# Shaping a minibinder for a YCII-related protein

A phenylalanine on a strand of the YCII-related protein from Bacillus cytotoxicus offers a binder a broad aromatic surface, amid other hydrophobic side chains. Further along the strand come two arginines and an aspartate.

Target sequence: MFIVLLKYVKPLNVVENFLQEHVDFLDKHYKRNSFIFSGRRDPRIGGVILVNSDDEVAVQEILMEDPFYNLHLLNMPTSFHHLLTVKRVY

Starting 90-residue minibinder: EELEFEEEEEEEIEEDAEELLKEYLSKPGLSVILLVPNPELFEEAVRMTVKVANVILKEEGKDPKKFRMKRRAFKAKDIFFIVFTLEEKQ

In silico complex, binder last:
Amino acid sequence: MFIVLLKYVKPLNVVENFLQEHVDFLDKHYKRNSFIFSGRRDPRIGGVILVNSDDEVAVQEILMEDPFYNLHLLNMPTSFHHLLTVKRVY
Amino acid sequence: EELEFEEEEEEEIEEDAEELLKEYLSKPGLSVILLVPNPELFEEAVRMTVKVANVILKEEGKDPKKFRMKRRAFKAKDIFFIVFTLEEKQ
């Protein structure tokens, strides 16, 4: 899994004009079980997404679908933080 | 994990969650509000919040050992969300 931290590069009042488009993007990937959760930070500097994938390229491609990215409200995909998985012992 | 955490009791909210969250978020510190649309993933989402907090603190150049996480879960109708705050230990 990857933790993705998002940081806005435009004022919050500009970002909020496109919030519905961003929510629709999130809903798409919730339905595909690609996103586990998403949220906002306070202070309102950006958001967080937990992505159910171990493929960084696939995660990057998903994030490029975000209207916030395509409208230049975010820069390049932020730091990707791969989580360690629990080992199973047979 | 490296950061100390304190779990607050879960609440089921029958009223508007927005006003309750405003009071919660009026406290000093860094806060994150997470939406968990799939209730089957709620327990996993709760477990992952500690990892998210550690990643946020590291991105800000802070030592997780110096922080305490307070975490609270809310249910409004059929929507689960998690709020956590990060406070520097005295």

All structures and outcomes here are computed predictions, untested by experiment.

The binder's second strand pairs with target Ser38, Arg40 and Asp42 through backbone hydrogen bonds, while its second helix covers target Phe37 and its neighbours. Each design mutates the current lead, initially this starting sequence. Residues belong to the binder unless marked as the target's.

## 1. Positions 32, 37 and 51

With glutamate in place of Val32, leucine in place of Pro37 and phenylalanine in place of Lys51, the design is predicted to bind far worse. Phe51 adds contact with target Val86, and Leu37 still meets target Tyr30. Glu32 hydrogen-bonds to the backbone of target Asp42, but Ser31 loses its pairing there, and Met48 leaves target Met1. The disturbed strand pairing may outweigh the gains.

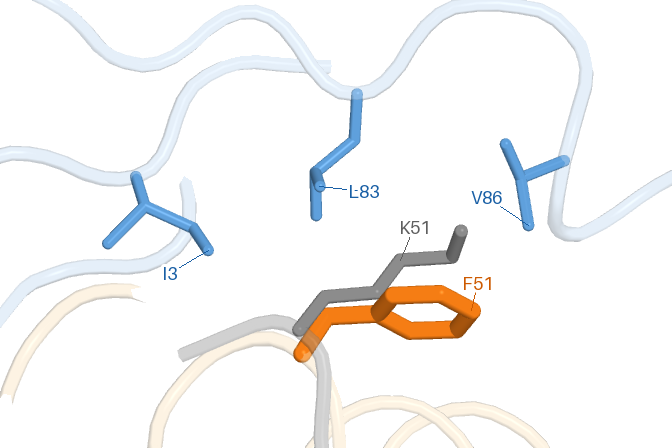
Phenylalanine in place of Lys51 near target Ile3, Leu83 and Val86, with the old side chain gray, the new orange and the target blue. The close-ups each come from a single predicted structure, whose polar contacts are dashed; the description keeps to bonds found in a majority of the models.

## 2. Positions 25, 34 and 35

Arginine in place of Leu25, tyrosine in place of Leu34 and glutamine in place of Leu35 are predicted to bind worse. On the strand, Tyr34 extends its contact from target Phe37 to Ser38 and Gly39, and Gln35 keeps the backbone pairing. However, Arg25 brings positive charge beside target Arg40, a possible repulsion despite their new hydrogen bond.

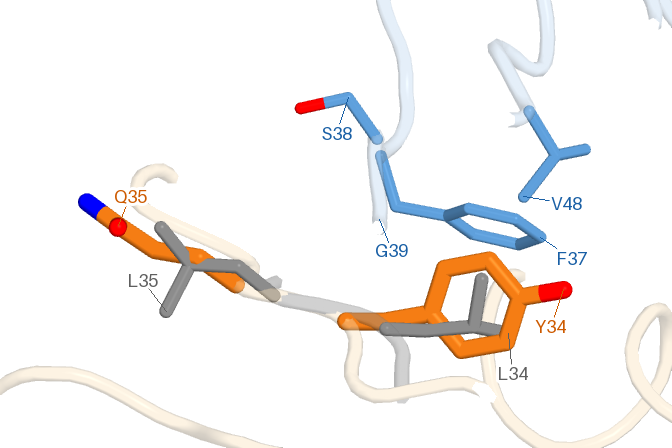
Tyrosine in place of Leu34 and glutamine in place of Leu35, beside target Phe37, Ser38 and Gly39.

## 3. Positions 35, 43 and 46

This design has proline in place of Leu35, lysine in place of Glu43 and leucine in place of Val46, and is predicted to bind much worse. Proline has no amide hydrogen to donate, which likely explains the broken pairing with target Ser38. Neither helix mutation makes lasting target contact, although Met48 slips off target Phe37.

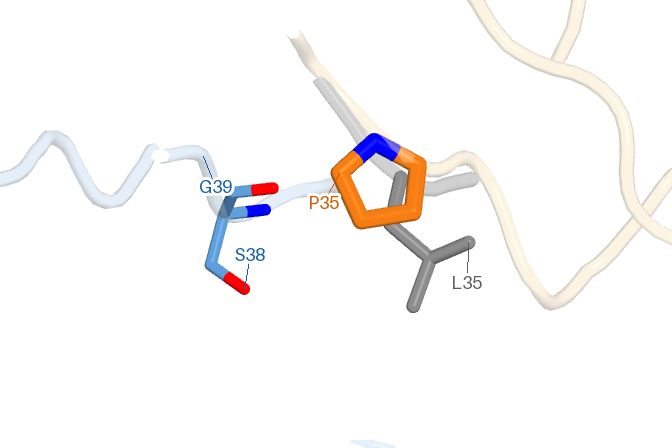
Proline in place of Leu35, opposite target Ser38 and Gly39.

## 4. Positions 48, 52 and 60

The second helix takes glutamine in place of Met48, isoleucine in place of Val52 and aspartate in place of Glu60. Predicted binding is worse. Ile52 and Asp60 preserve their predecessors' contacts, while Gln48 loses target Phe37. A polar amide may suit this hydrophobic patch poorly.

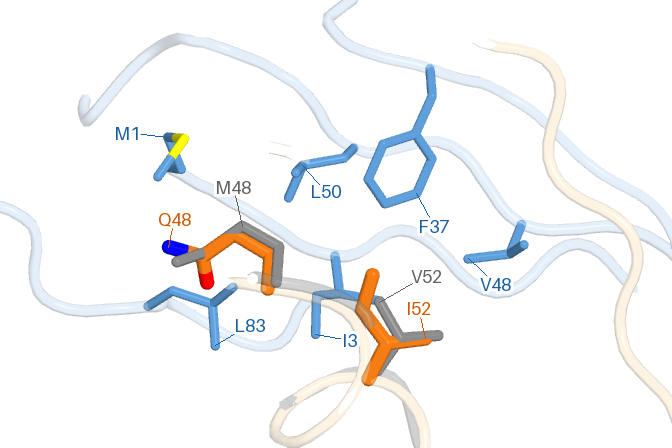
Glutamine in place of Met48 and isoleucine in place of Val52, near target Ile3, Phe37 and Leu50.

## 5. Positions 35 and 55

Tyrosine in place of Leu35 and leucine in place of Val55 are predicted to bind better, making this the current lead. Tyr35 retains the pairing with target Ser38 and adds packing and a hydrogen bond with target Tyr30, plausibly securing that end of the strand. Leu55 keeps target Ile3 and His81 but loses Leu5, while Val52 gains target Val48. Either mutation could be responsible.

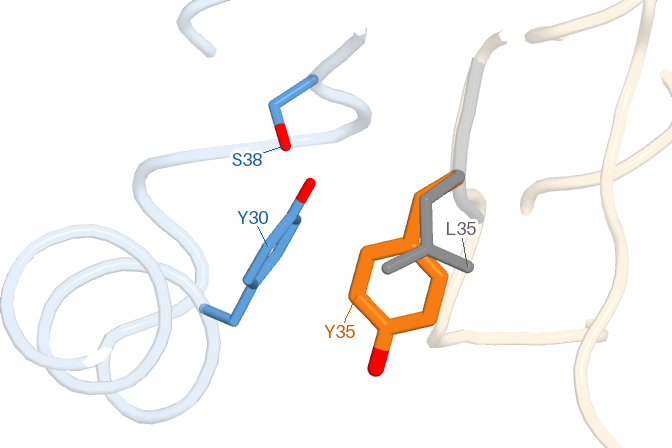
Tyrosine in place of Leu35, with target Tyr30 and Ser38.

## 6. Positions 25, 34 and 56

Given alanine in place of Leu25, phenylalanine in place of Leu34 and threonine in place of Ile56, the binder is predicted to bind far worse. The original side chains rested against target Asp42, Phe37 and Leu5, respectively. The variant cannot be placed reliably, so its contacts offer no explanation.

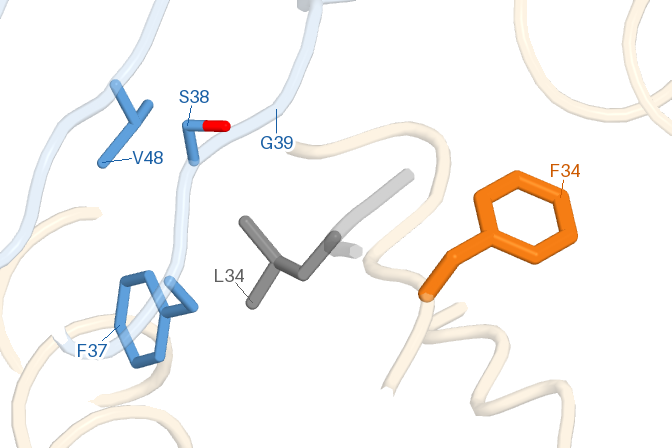
Phenylalanine in place of Leu34, overlaid on the current lead's pose near target Phe37 and Val48.

## 7. Positions 17, 44 and 76

A design with isoleucine in place of Ala17, isoleucine in place of Glu44 and leucine in place of Ala76 is predicted to bind better and becomes the current lead. Glu44 only grazed target Met1, whereas Ile44 settles against it, matching one hydrophobic side chain with another. Ile17 and Leu76 make no lasting target contact but could act through the fold. Glu18 also gains a salt bridge to target Arg40.

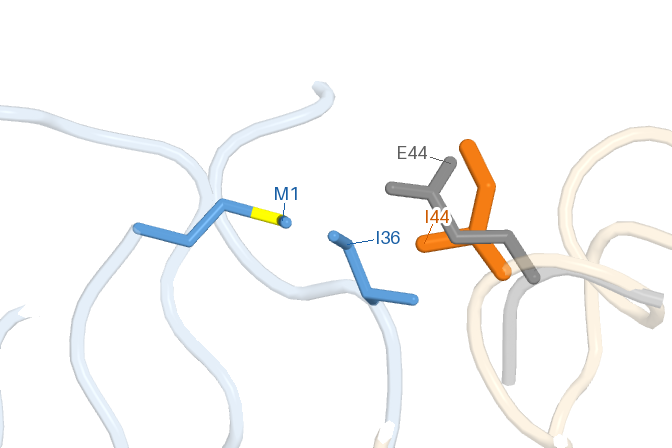
Isoleucine in place of Glu44, near target Met1 and Ile36.

## 8. Positions 45 and 60

Predicted binding is far worse with methionine in place of Ala45 and methionine in place of Glu60. Met45 touches target Ile36 as well as Phe37, while Met60 loses the glutamate's faint contacts. The Glu18 salt bridge, Tyr35's hydrogen bond to target Tyr30 and Ile44's packing all disappear. Extra bulk at position 45 may shift the helix.

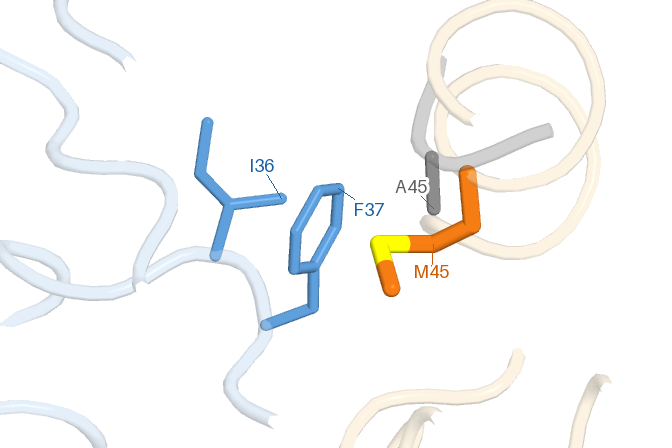
Methionine in place of Ala45, beside target Ile36 and Phe37.

## 9. Positions 48 and 51

Alanine in place of Met48 and glutamate in place of Lys51 leave predicted binding about the same, so the current lead stays. Ala48 keeps target Phe37 but gives up Leu50 and Leu83. Glu51 touches target Ile3 and Leu83, perhaps compensating through the nonpolar part of its side chain.

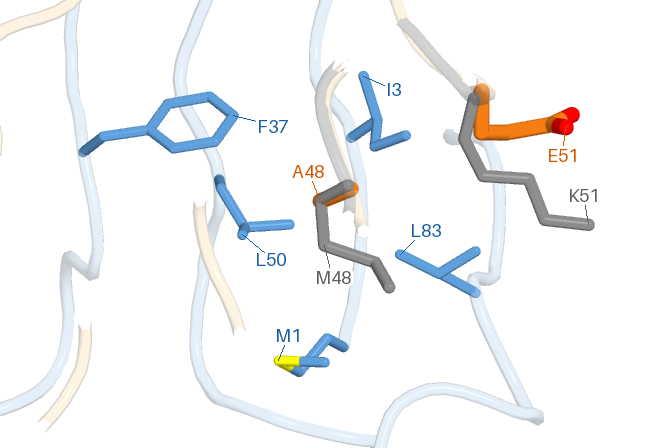
Alanine in place of Met48 and glutamate in place of Lys51, near target Ile3, Phe37 and Leu83.

## 10. Positions 48 and 59

With phenylalanine in place of Met48 and tyrosine in place of Glu59, the design is predicted to bind about as well as the current lead, which is retained. Phe48 gains target Met1 and Val89 but loses Leu83. Tyr59 trades salt bridges to target Lys7 and Arg41 for packing on His81 and His82, while Glu60 takes over target Arg41. Gains and losses may cancel.

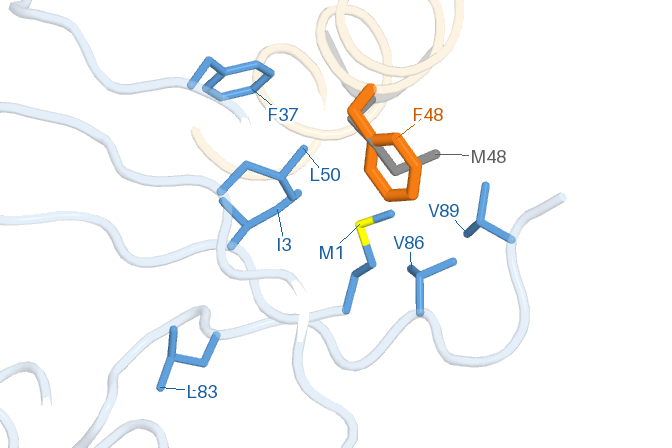
Phenylalanine in place of Met48, among target Met1, Phe37, Leu50 and Val89.

## 11. Positions 35, 41 and 48

Methionine in place of Tyr35, tryptophan in place of Leu41 and leucine in place of Met48 make little difference to predicted binding, and are not kept. Met35 still lies against target Tyr30, without the hydrogen bond. Trp41 reaches target Met1 as Ile44 leaves it, and Leu48 loses target Phe37. These hydrophobic contacts appear partly interchangeable.

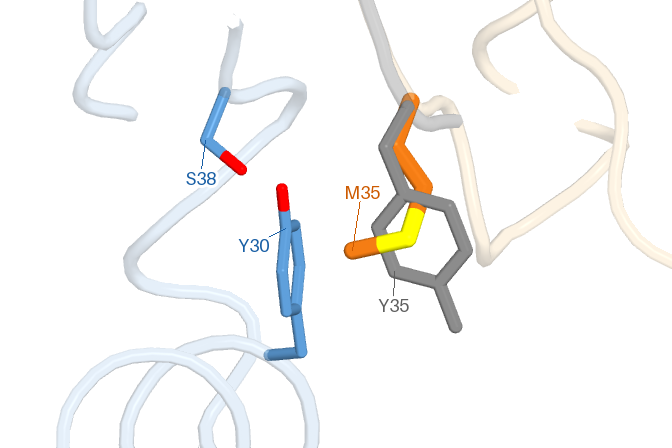
Methionine in place of Tyr35, with target Tyr30 and Ser38.

## 12. Positions 30, 37 and 59

Arginine in place of Leu30, serine in place of Pro37 and lysine in place of Glu59 are predicted to bind much worse. No dependable pose emerges, so any explanation is tentative. Glu59 formed salt bridges with target Lys7 and Arg41, which lysine could repel, and serine offers less nonpolar surface to target Tyr30.

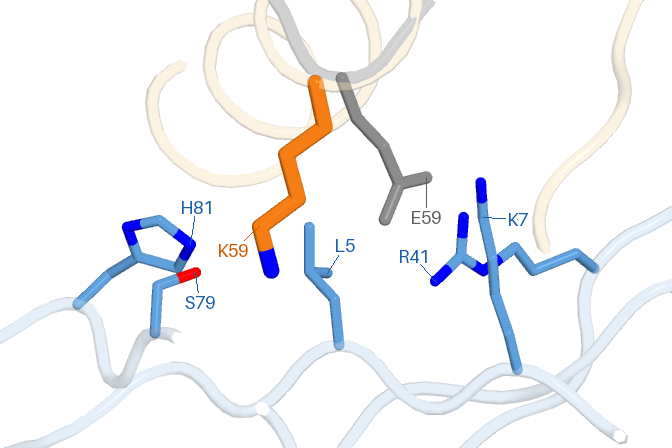
Lysine in place of Glu59, overlaid on the current lead's pose near target Lys7 and Arg41.

## 13. Positions 20, 30 and 31

The binder with alanine in place of Leu20, glutamine in place of Leu30 and alanine in place of Ser31 is predicted to bind better and takes over as the current lead. Leu30 merely brushed the target, but Gln30 hydrogen-bonds to target Arg41, suggesting that a polar group suits this charged end. Ala31 preserves the pairing with target Asp42, and Ala20 has no lasting contact. Ser26 gains a hydrogen bond to target Asp42, and Leu55 regains target Leu5, though Glu59 loses its bridge to target Arg41.

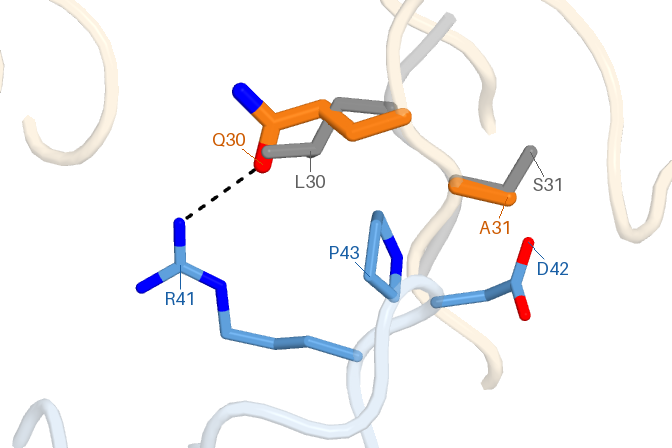
Glutamine in place of Leu30 and alanine in place of Ser31, beside target Arg41, Asp42 and Pro43.

## 14. Positions 25 and 45

Alanine in place of Leu25, paired with glycine in place of Ala45, is predicted to bind worse. The smaller residues scarcely reach target Asp42 and Phe37, respectively, and Ser26 loses its hydrogen bond. Glycine may also destabilize the helix.

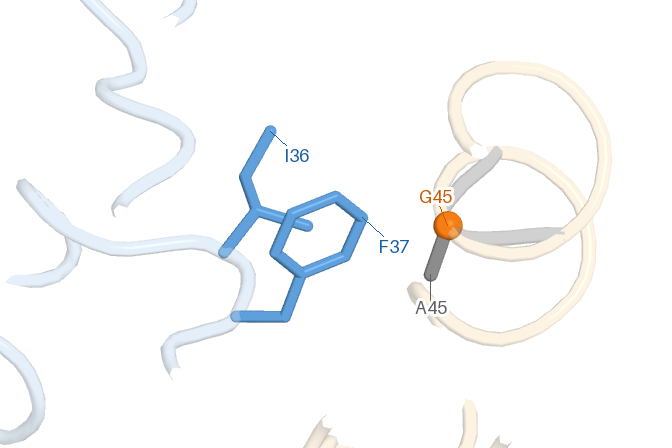
Glycine in place of Ala45, near target Ile36 and Phe37.

## 15. Positions 25 and 37

Two loops change, with asparagine in place of Leu25 and tyrosine in place of Pro37, and predicted binding is worse. Asn25 hardly meets target Asp42, and Ser26's hydrogen bond again disappears, suggesting that leucine supports this loop. Tyr37 keeps contact with target Tyr30, but Tyr35 no longer stacks against it.

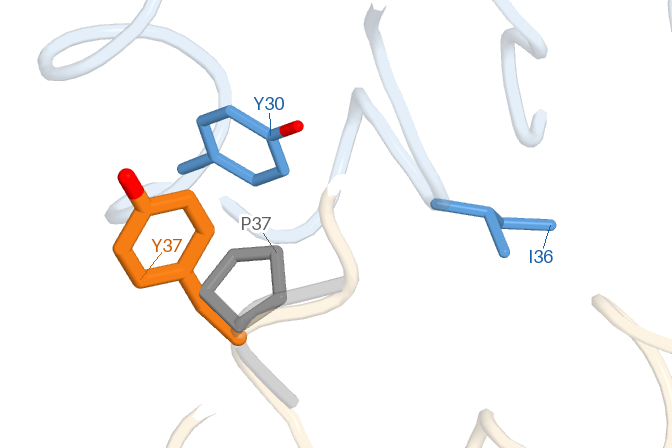
Tyrosine in place of Pro37, near target Tyr30 and Ile36.

## 16. Positions 31, 45 and 47

A design carrying glycine in place of Ala31, asparagine in place of Ala45 and tyrosine in place of Arg47 is predicted to bind worse. Gly31 keeps its pairing, Asn45 still touches target Phe37, and Tyr47 makes no lasting contact. Glu59 gains salt bridges, but Ser26, Ile44 and Leu55 lose contacts. A more flexible strand or a polar group against the ring could be responsible.

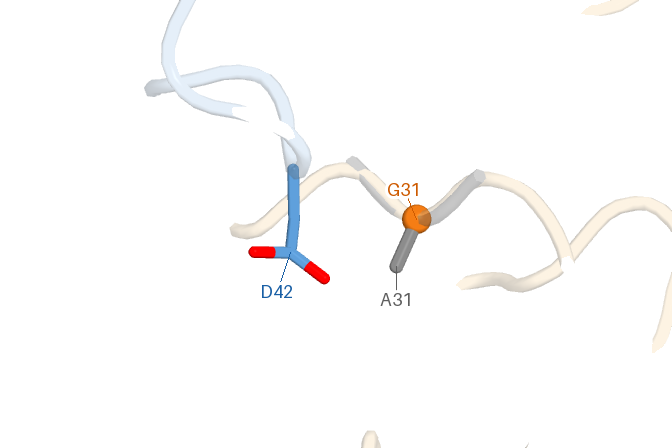
Glycine in place of Ala31, opposite target Asp42.

## What this target wants

The best binder is design 13, which includes the mutations of designs 5 and 7. It is predicted to bind far better than the start, with a confidently modelled interface.

Final sequence: EELEFEEEEEEEIEEDIEEALKEYLSKPGQAVILYVPNPELFEIAVRMTVKVANLILKEEGKDPKKFRMKRRAFKLKDIFFIVFTLEEKQ

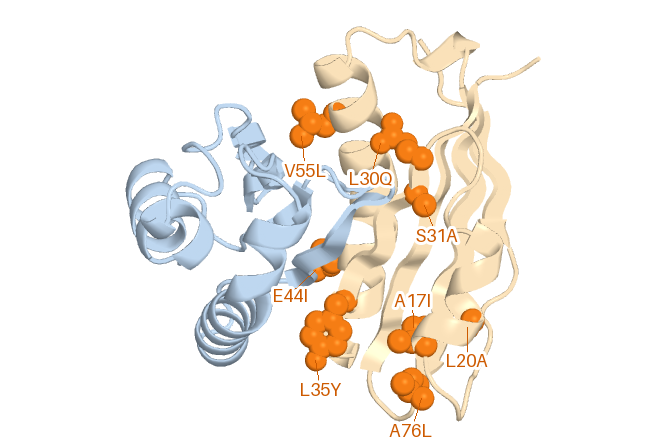
The final complex, with the target pale blue, the binder pale orange and the mutated side chains as orange spheres.

Because mutations came in groups, individual preferences remain inferences. The predictions favor an unbroken strand pairing through positions 31, 33 and 35, with tyrosine or methionine at 35 against target Tyr30. They favor a hydrophobic helix face: Ile44 on target Met1, a small Ala45 on target Phe37, and Val52, Leu55 and Ile56 over the patch around target Ile3 and Leu5. Position 48 tolerates nonpolar residues of varied size. Near target Arg40 and Arg41, the preferred partners are acidic or neutral polar, as in Glu18, Gln30 and Glu60.

Every design replacing Leu25, Leu34, Pro37 or Ala45 is predicted to bind worse. The predictions also argue against proline in the pairing strand, polar amides beside target Phe37, and positive charge facing the target's arginines.